The target is primosomal replication protein N from Pseudomonadota.

Target sequence: MNCITLSGKLVERKALRYTPAGVAVSEGWLQHSSSQIESGVERLVEVEIAVVALGENARWLQAAPLGGAVKLTGFLAAKSRNSKAPVLHVNTLEFLEGNENGSILQEEG

Starting nanobody binder, numbered sequentially along the chain: DVQLVESGGGLVQPGGSLRLSCAASESIVSKYAMAWYRQGPGEQRELVAVINTDGITAYADSVKGRFTISRDNAKNMVYLLMSNLRPEDTAVYYCNRVAYGPWGQGTQVTVSS

The predicted pose of the binder on its target:
């Protein structure tokens, strides 16, 4: 089983690109933060992970506001054949409203 | 304050078409990703279509191929062209910036045989 659910803020996103077959590809970075219990000890967990989406999911990722909260499901794969760096391949994407602050747009300076 | 006014809903038979409009009180349509949402009776509000500032669109699987989101930046308007309507498309439709909390009144779409 290779099934990941992860929420976080979309902190970076590359411009939409297309494969030679015309499949849309969107790449970005998800910044996750949470509090976890590990061996009975509460720990702050922070991680940034590369994400990639193809097809319609690429279009959804492009529509996400930068800095906005999203919930992703998908699977992990290596960035390249000689890399241990993981990339989250998106199967589903949900835009989370700015529930912590009431609105994602209130951070506008 | 930005106000969003949805219009163009109504009663339509299955297979019919409607065009929804969203008028924004300020110049936001060119600056933010815009979306249409809908909420059926007793259901949670669901995201139906988005258009980002670069004009890239995305659609829920349930409406893909039948609905088209568009915008007119000069008029500060967002549109949803709905074709081949089905009874399950019956809902109140809302327009907003993506992931923005406050909602307008919406516009009712009823698809009934």
């Amino acid at each position: 089983m290779n099934c990941i659910t992860l929420s976080g803020k979309l902190v970076e996103r590359k411009a939409l690109r297309y494969t030679p077959a015309g499949v849309a590809v969107s790449e970005g970075w998800l910044q996750h933060s949470s509090s976890q219990i590990e061996s009975g000890v509460e720990r702050l967990v922070e991680v940034e992970i590369a994400v990639v989406a193809l097809g319609e999911n690429a279009r959804w990722l492009q529509a996400a506001p930068l800095g906005g909260a999203v919930k992703l499901t998908g699977f992990l794969a290596a960035k390249s054949r000689n890399s241990k760096a993981p990339v989250l391949h998106v199967n589903t994407l949900e835009f989370l409203e700015g529930n912590e602050n009431g609105s994602i747009l209130q951070e506008e300076g | 304050d930005v106000q969003l006014v949805e219009s163009g809903g109504g009663l339509v038979q299955p297979g019919g078409s409607l065009r929804l409009s969203c008028a924004a009180s300020e110049s936001i349509v060119s600056k933010y990703a815009m979306a249409w949402y809908r909420q059926g009776p007793g259901e949670q509000r669901e995201l139906v279509a988005v258009i980002n500032t670069d004009g890239i669109t995305a659609y829920a699987d349930s409406v893909k191929g039948r609905f088209t989101i568009s915008r007119d930046n000069a008029k500060n308007m967002v549109y949803l062209l709905m074709s081949n309507l089905r009874p399950e498309d019956t809902a109140v439709y809302y327009c907003n910036r993506v992931a923005y909390g406050p909602w307008g009144q919406g516009t009712q779409v009823t698809v009934s045989s």

All structures and binding effects described here come from computation, not from experiment.

## Mutant 1: T57Q/A99D

Q: Binder Thr57 in CDR2 grazes the target's Glu56 and Arg59, and Ala99 in CDR3 grazes its Leu96, Glu97 and Gly98. What does T57Q/A99D do?

A: The pair is expected to reduce affinity, so the starting design remains the baseline. No reliable pose emerges. Aspartate might be repelled by the target's Glu97, but either substitution could be responsible.

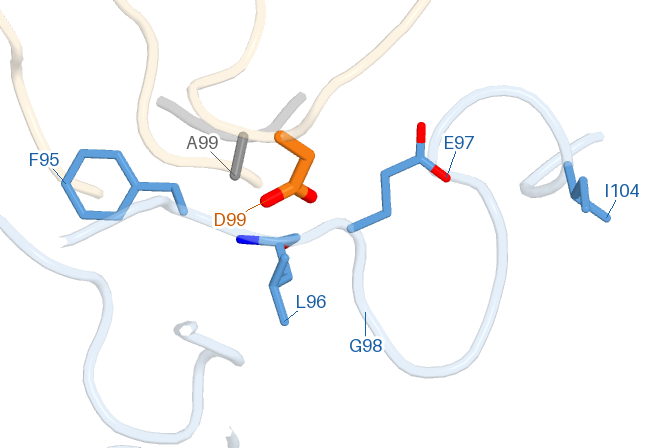
A99D near target Leu96, Glu97 and Gly98, with the old side chain gray, the new one orange and target residues blue. Here and below, any dashes link polar atoms that lie close in one sampled model; the text goes by what most predictions agree on, which may be fewer bonds.

## Mutant 2: A33T

Q: Ala33 in CDR1 only brushes the target's helical Ala63. How does A33T fare?

A: The modelled interaction gets stronger, and A33T enters the baseline. Threonine hydrogen-bonds to the backbone of Ala63, probably through the hydroxyl that alanine lacks.

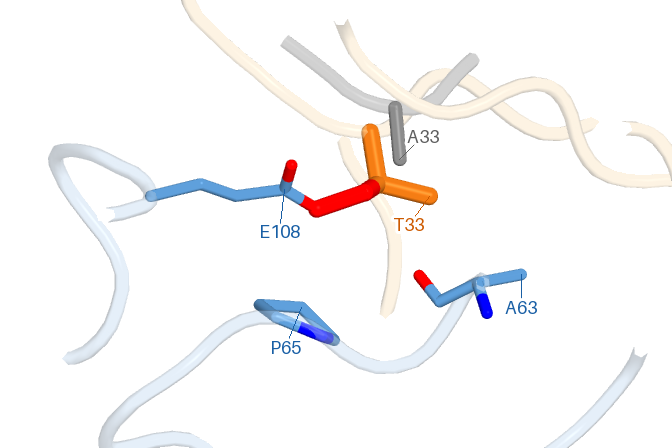
A33T beside target Ala63 and Pro65.

## Mutant 3: A58S

Q: Ala58 in CDR2 rests against the target's helical Arg59 and Trp60. What follows from A58S?

A: Expected affinity drops sharply, and the baseline stands. The binder cannot be placed with confidence. Serine is scarcely larger than alanine, which suggests that this spot dislikes polarity.

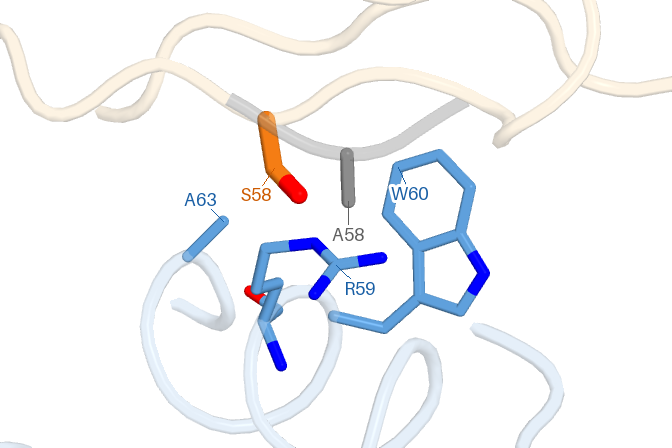
A58S beside target Arg59, Trp60 and Ala63.

## Mutant 4: I56F/A99N

Q: Ile56 in CDR2 contacts the target's Leu16 and Gln62. Binder Ala99 lies against target Glu97 and shares a backbone hydrogen bond with Gly98. What about I56F/A99N?

A: This mutant is expected to enhance affinity and becomes the baseline. Phenylalanine covers the target's Leu16, Arg59, Gln62 and Ala63, while asparagine meets Gly68 and hydrogen-bonds to the backbones of Ala69 and Leu96. The pose also shifts. Binder Ala60 reaches target Trp60, and binder Asp61 makes a backbone hydrogen bond to target Glu56 despite their like charges, while binder Asn52, Thr57 and Lys64 each lose a contact. Both new side chains plausibly help, though their shares cannot be separated.

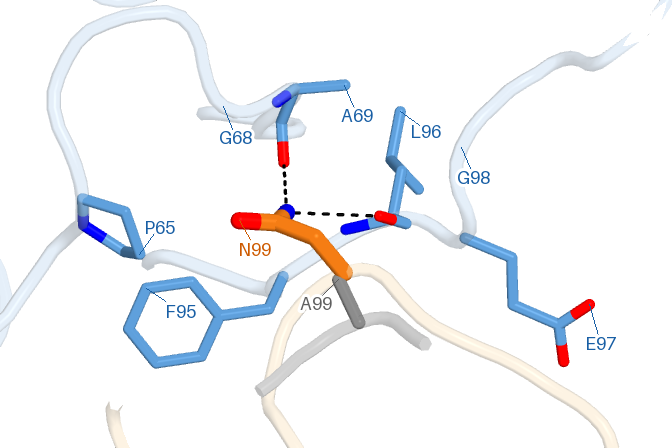
A99N among target Gly68, Ala69 and Leu96.

## Mutant 5: F56L/V98I

Q: Binder Phe56 spans the target's Leu16, Arg59, Gln62 and Ala63, and Val98 in CDR3 nestles against its Pro65 and Phe95. What is the effect of F56L/V98I?

A: The modelled interaction gets much weaker, so neither is kept. Isoleucine retains valine's partners, but leucine loses Leu16 and Ala63. The contacts gained by binder Ala60 and Asp61 vanish, while Thr57 and Lys64 bond to the target's helix. Lost ring coverage is a likely cause, although isoleucine may contribute.

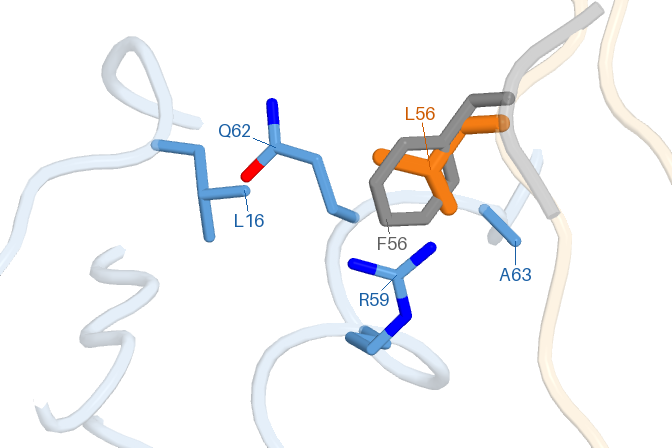
F56L with target Leu16, Arg59, Gln62 and Ala63.

## Mutant 6: N99W

Q: Binder Asn99 touches the target's Gly68 and bonds to the backbones of its Ala69 and Leu96. How does N99W compare?

A: It is expected to reduce affinity greatly and is discarded. No dependable pose is found. Tryptophan is probably too bulky here and cannot reproduce the amide's hydrogen bonds.

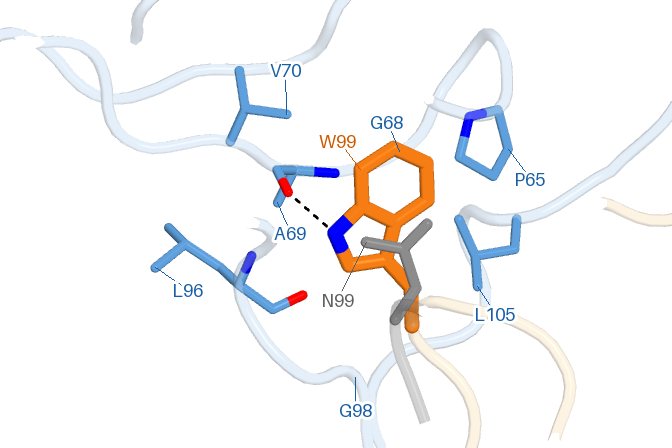
N99W near target Gly68, Ala69 and Leu96.

## Mutant 7: T33S/N99G

Q: Binder Thr33 bonds to the target's Ala63 backbone and leans on Pro65, while Asn99 bridges target Ala69 and Leu96. What happens with T33S/N99G?

A: The baseline stays, because the modelled interaction weakens. Serine only skims Ala63 and Pro65, glycine makes just a backbone bond with target Gly98, and binder Phe56 loses target Arg59. Threonine's methyl and asparagine's amide may both be missed.

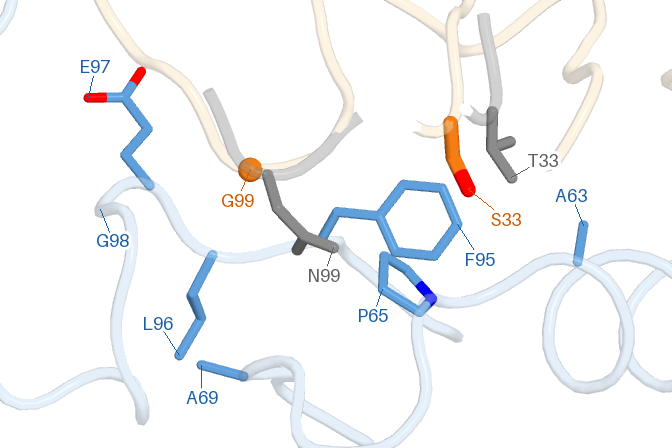
T33S/N99G with target Ala63, Pro65, Ala69 and Gly98.

## Mutant 8: N99R

Q: Binder Asn99 holds the target's Ala69 and Leu96 backbones with a short amide. What does N99R bring?

A: A large loss of affinity is expected, so asparagine stays. Arginine lies against the target's Pro65 and Gly68 and bonds backbone to backbone with Gly98, but asparagine's bonds to Ala69 and Leu96 disappear. Its polar tip probably reaches too far to replace them.

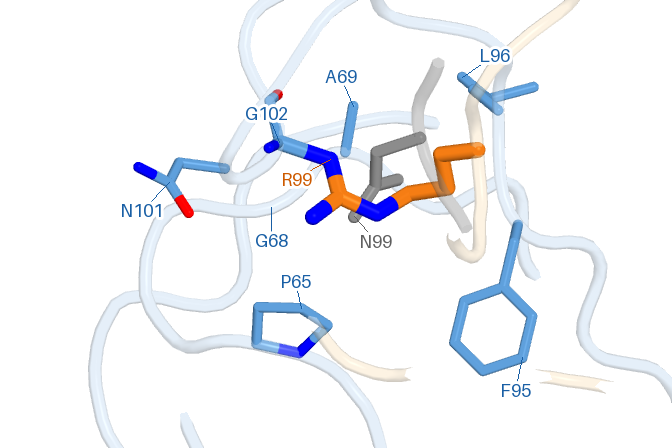
N99R near target Pro65, Gly68 and Ala69.

## Mutant 9: F56Y

Q: The binder's Phe56 ring lies across target Leu16, Arg59, Gln62 and Ala63. What comes of F56Y?

A: Tyrosine is expected to reduce affinity and is not adopted. It keeps Leu16 and Gln62 but loses Arg59 and Ala63, perhaps because accommodating the hydroxyl displaces the ring.

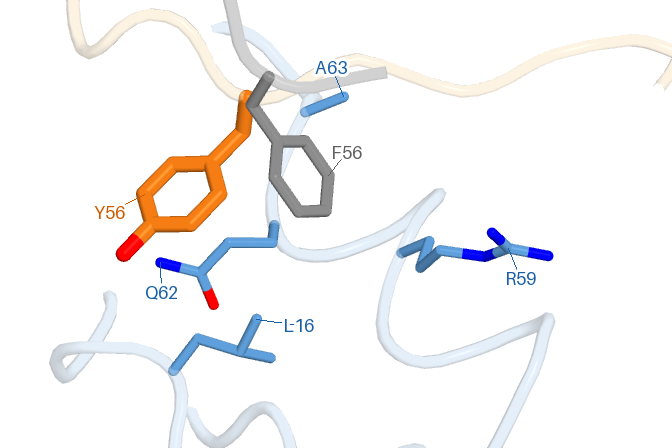
F56Y with target Leu16, Arg59, Gln62 and Ala63.

## Mutant 10: Y59N/N99A

Q: Tyr59 in CDR2 lightly touches the target's Glu56, Arg59 and Trp60, and binder Asn99 bonds to target Ala69 and Leu96. How does Y59N/N99A do?

A: The modelled interaction gets weaker, leaving the baseline unchanged. Binder Asn59 gains a backbone hydrogen bond to target Arg59, whereas Ala99 has only a backbone bond with target Gly98. Losing the amide at 99 may outweigh the gain, though neither change is tested alone.

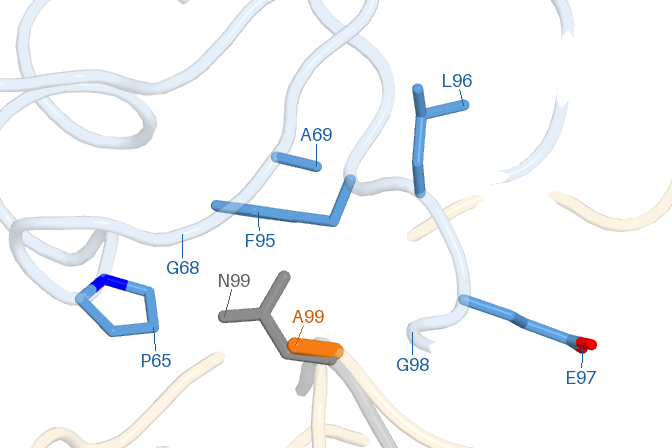
N99A near target Ala69, Leu96 and Gly98.

## Mutant 11: A58K

Q: The methyl of binder Ala58 sits against target Arg59 and Trp60. What does A58K do there?

A: Lysine is expected to reduce affinity steeply and is dropped. The pose becomes uncertain. A long, positive chain would plausibly crowd the helix and repel Arg59. Together with serine, this points to a small, nonpolar site.

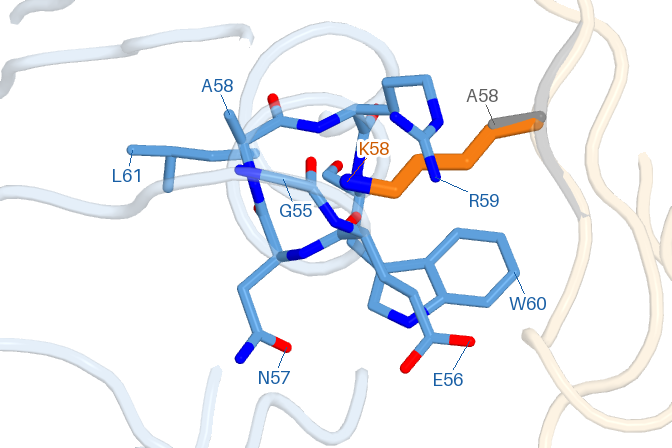
A58K laid onto the earlier design's pose, near target Arg59 and Trp60.

## Mutant 12: Y59R/N99R

Q: Binder Tyr59 skims target Glu56, Arg59 and Trp60, while Asn99 ties target Ala69 to Leu96. What results from Y59R/N99R?

A: The modelled interaction is far weaker, and the baseline holds. The arginine at 59 makes only faint contact with target Arg59 and Trp60. The one at 99 now lies along target Glu94, Phe95 and Leu96, forming a salt bridge with Glu94. That bridge evidently does not rescue the mutant, and N99R alone already carries a large predicted cost.

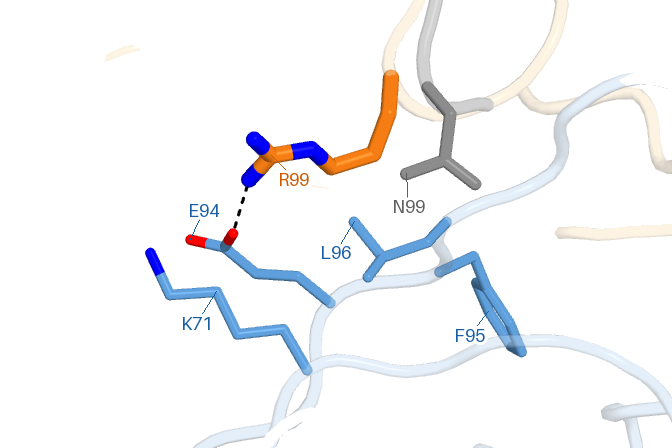
N99R near target Glu94, Phe95 and Leu96, with the old binder laid onto the new pose.

## Mutant 13: T33E/N99L

Q: Binder Thr33 engages target Ala63 and Pro65, and Asn99 engages target Gly68, Ala69 and Leu96. What about T33E/N99L?

A: Expected affinity falls a long way, so both are rejected. There is no trustworthy pose to inspect. Glutamate may put a charge against nonpolar residues, and leucine's side chain cannot hydrogen-bond. Either could explain the loss.

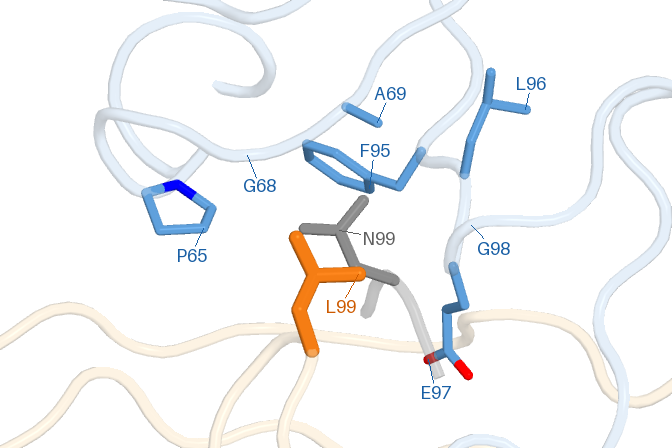
N99L near target Gly68, Ala69 and Leu96.

## Mutant 14: G101F/P102S

Q: In CDR3, Gly101 just brushes the target's Glu97, and Pro102 has no lasting target contact. How does G101F/P102S fare?

A: The pair is expected to enhance affinity greatly and joins the baseline. Phe101 settles against the target's Phe95, Leu96 and Glu97, with a backbone hydrogen bond to Glu97, while Ser102 makes no consistent contact. The ring probably covers previously unused surface, although removing proline could also help the loop adjust.

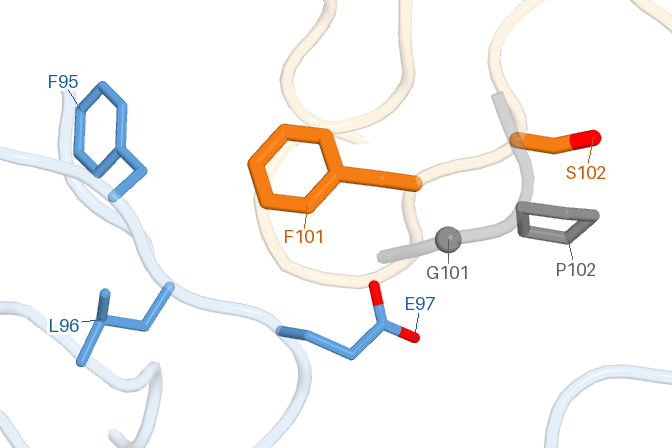
G101F/P102S beside target Phe95, Leu96 and Glu97.

## Mutant 15: V98Y

Q: Binder Val98 fits against the target's Pro65 and Phe95. What is the effect of V98Y?

A: The modelled interaction gets much weaker, and valine is retained. No convincing pose remains, suggesting that this niche is too tight for a large ring.

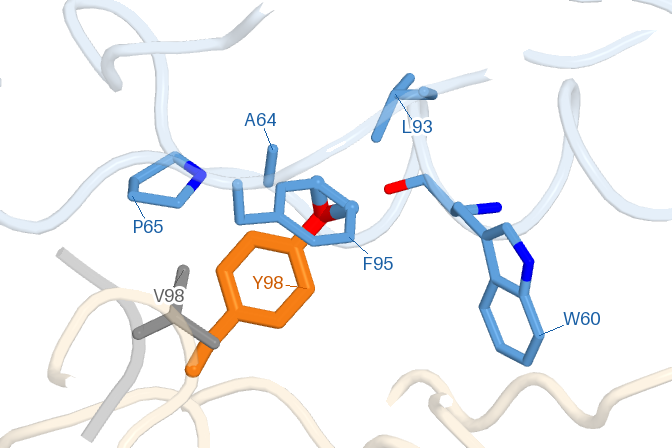
V98Y near target Trp60, Pro65 and Phe95.

## Mutant 16: Y59E/F101Y

Q: Binder Tyr59 grazes target Glu56, Arg59 and Trp60, and Phe101 lies along target Phe95, Leu96 and Glu97. What follows from Y59E/F101Y?

A: These substitutions are expected to reduce affinity, so the baseline is kept. Glutamate only brushes target Arg59 and Trp60. Tyr101 loses the close fit and merely skims target Glu97, Gly98 and Leu105, although binder Trp103 gains a hydrogen bond to Glu97. The hydroxyl may unseat the ring, but glutamate could share the blame.

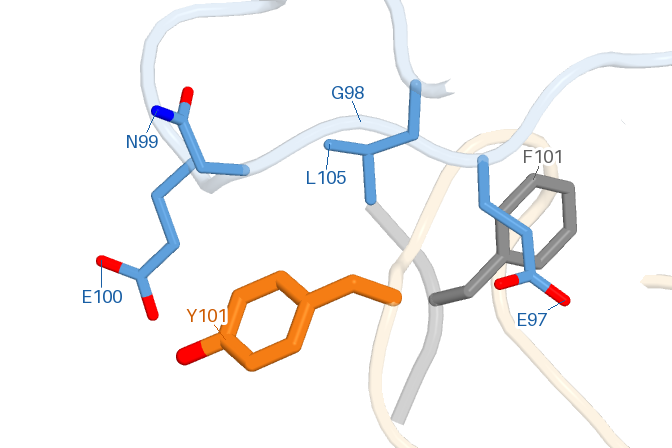
F101Y near target Glu97, Gly98 and Leu105, with the old binder laid onto the new pose.

## What the target favors

The best design is mutant 14, which carries A33T/I56F/A99N/G101F/P102S. Its interface is confidently modelled, and its predicted binding is far stronger than the starting design's.

Final sequence: DVQLVESGGGLVQPGGSLRLSCAASESIVSKYTMAWYRQGPGEQRELVAVINTDGFTAYADSVKGRFTISRDNAKNMVYLLMSNLRPEDTAVYYCNRVNYFSWGQGTQVTVSS

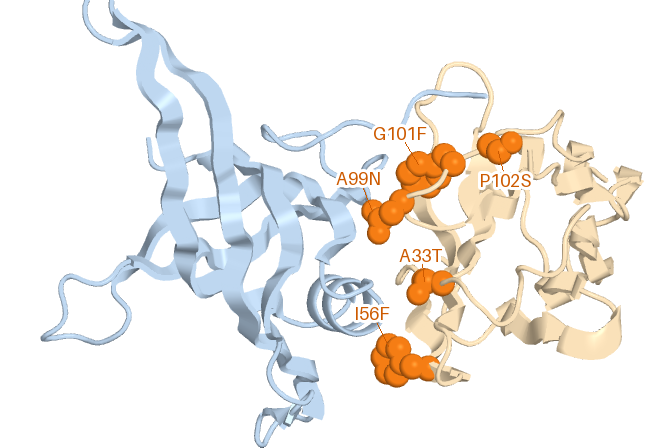
The final complex, with the target pale blue, the binder pale orange and side chains that differ from the start as orange spheres.

Along the target's helix from Arg59 to Ala63, the predictions favor phenylalanine at binder position 56 and a small, nonpolar alanine at 58, supported by the unchanged Leu47, Val50 and Ala60 against target Trp60. Around the target's Pro65 and Phe95, they favor compact, branched side chains: threonine at 33, which in the final model mainly contacts Pro65, and valine at 98. Beside the target's Phe95 to Gly98 stretch, they favor asparagine at 99 for its hydrogen bonds to the Ala69 and Leu96 backbones, and phenylalanine at 101, tested together with Ser102.

The predictions argue against polar or long side chains at binder position 58, a large ring at 98, tryptophan or arginine at 99, and a ring hydroxyl at 56 and possibly 101. No mutant that introduces a charged residue improves the modelled interaction.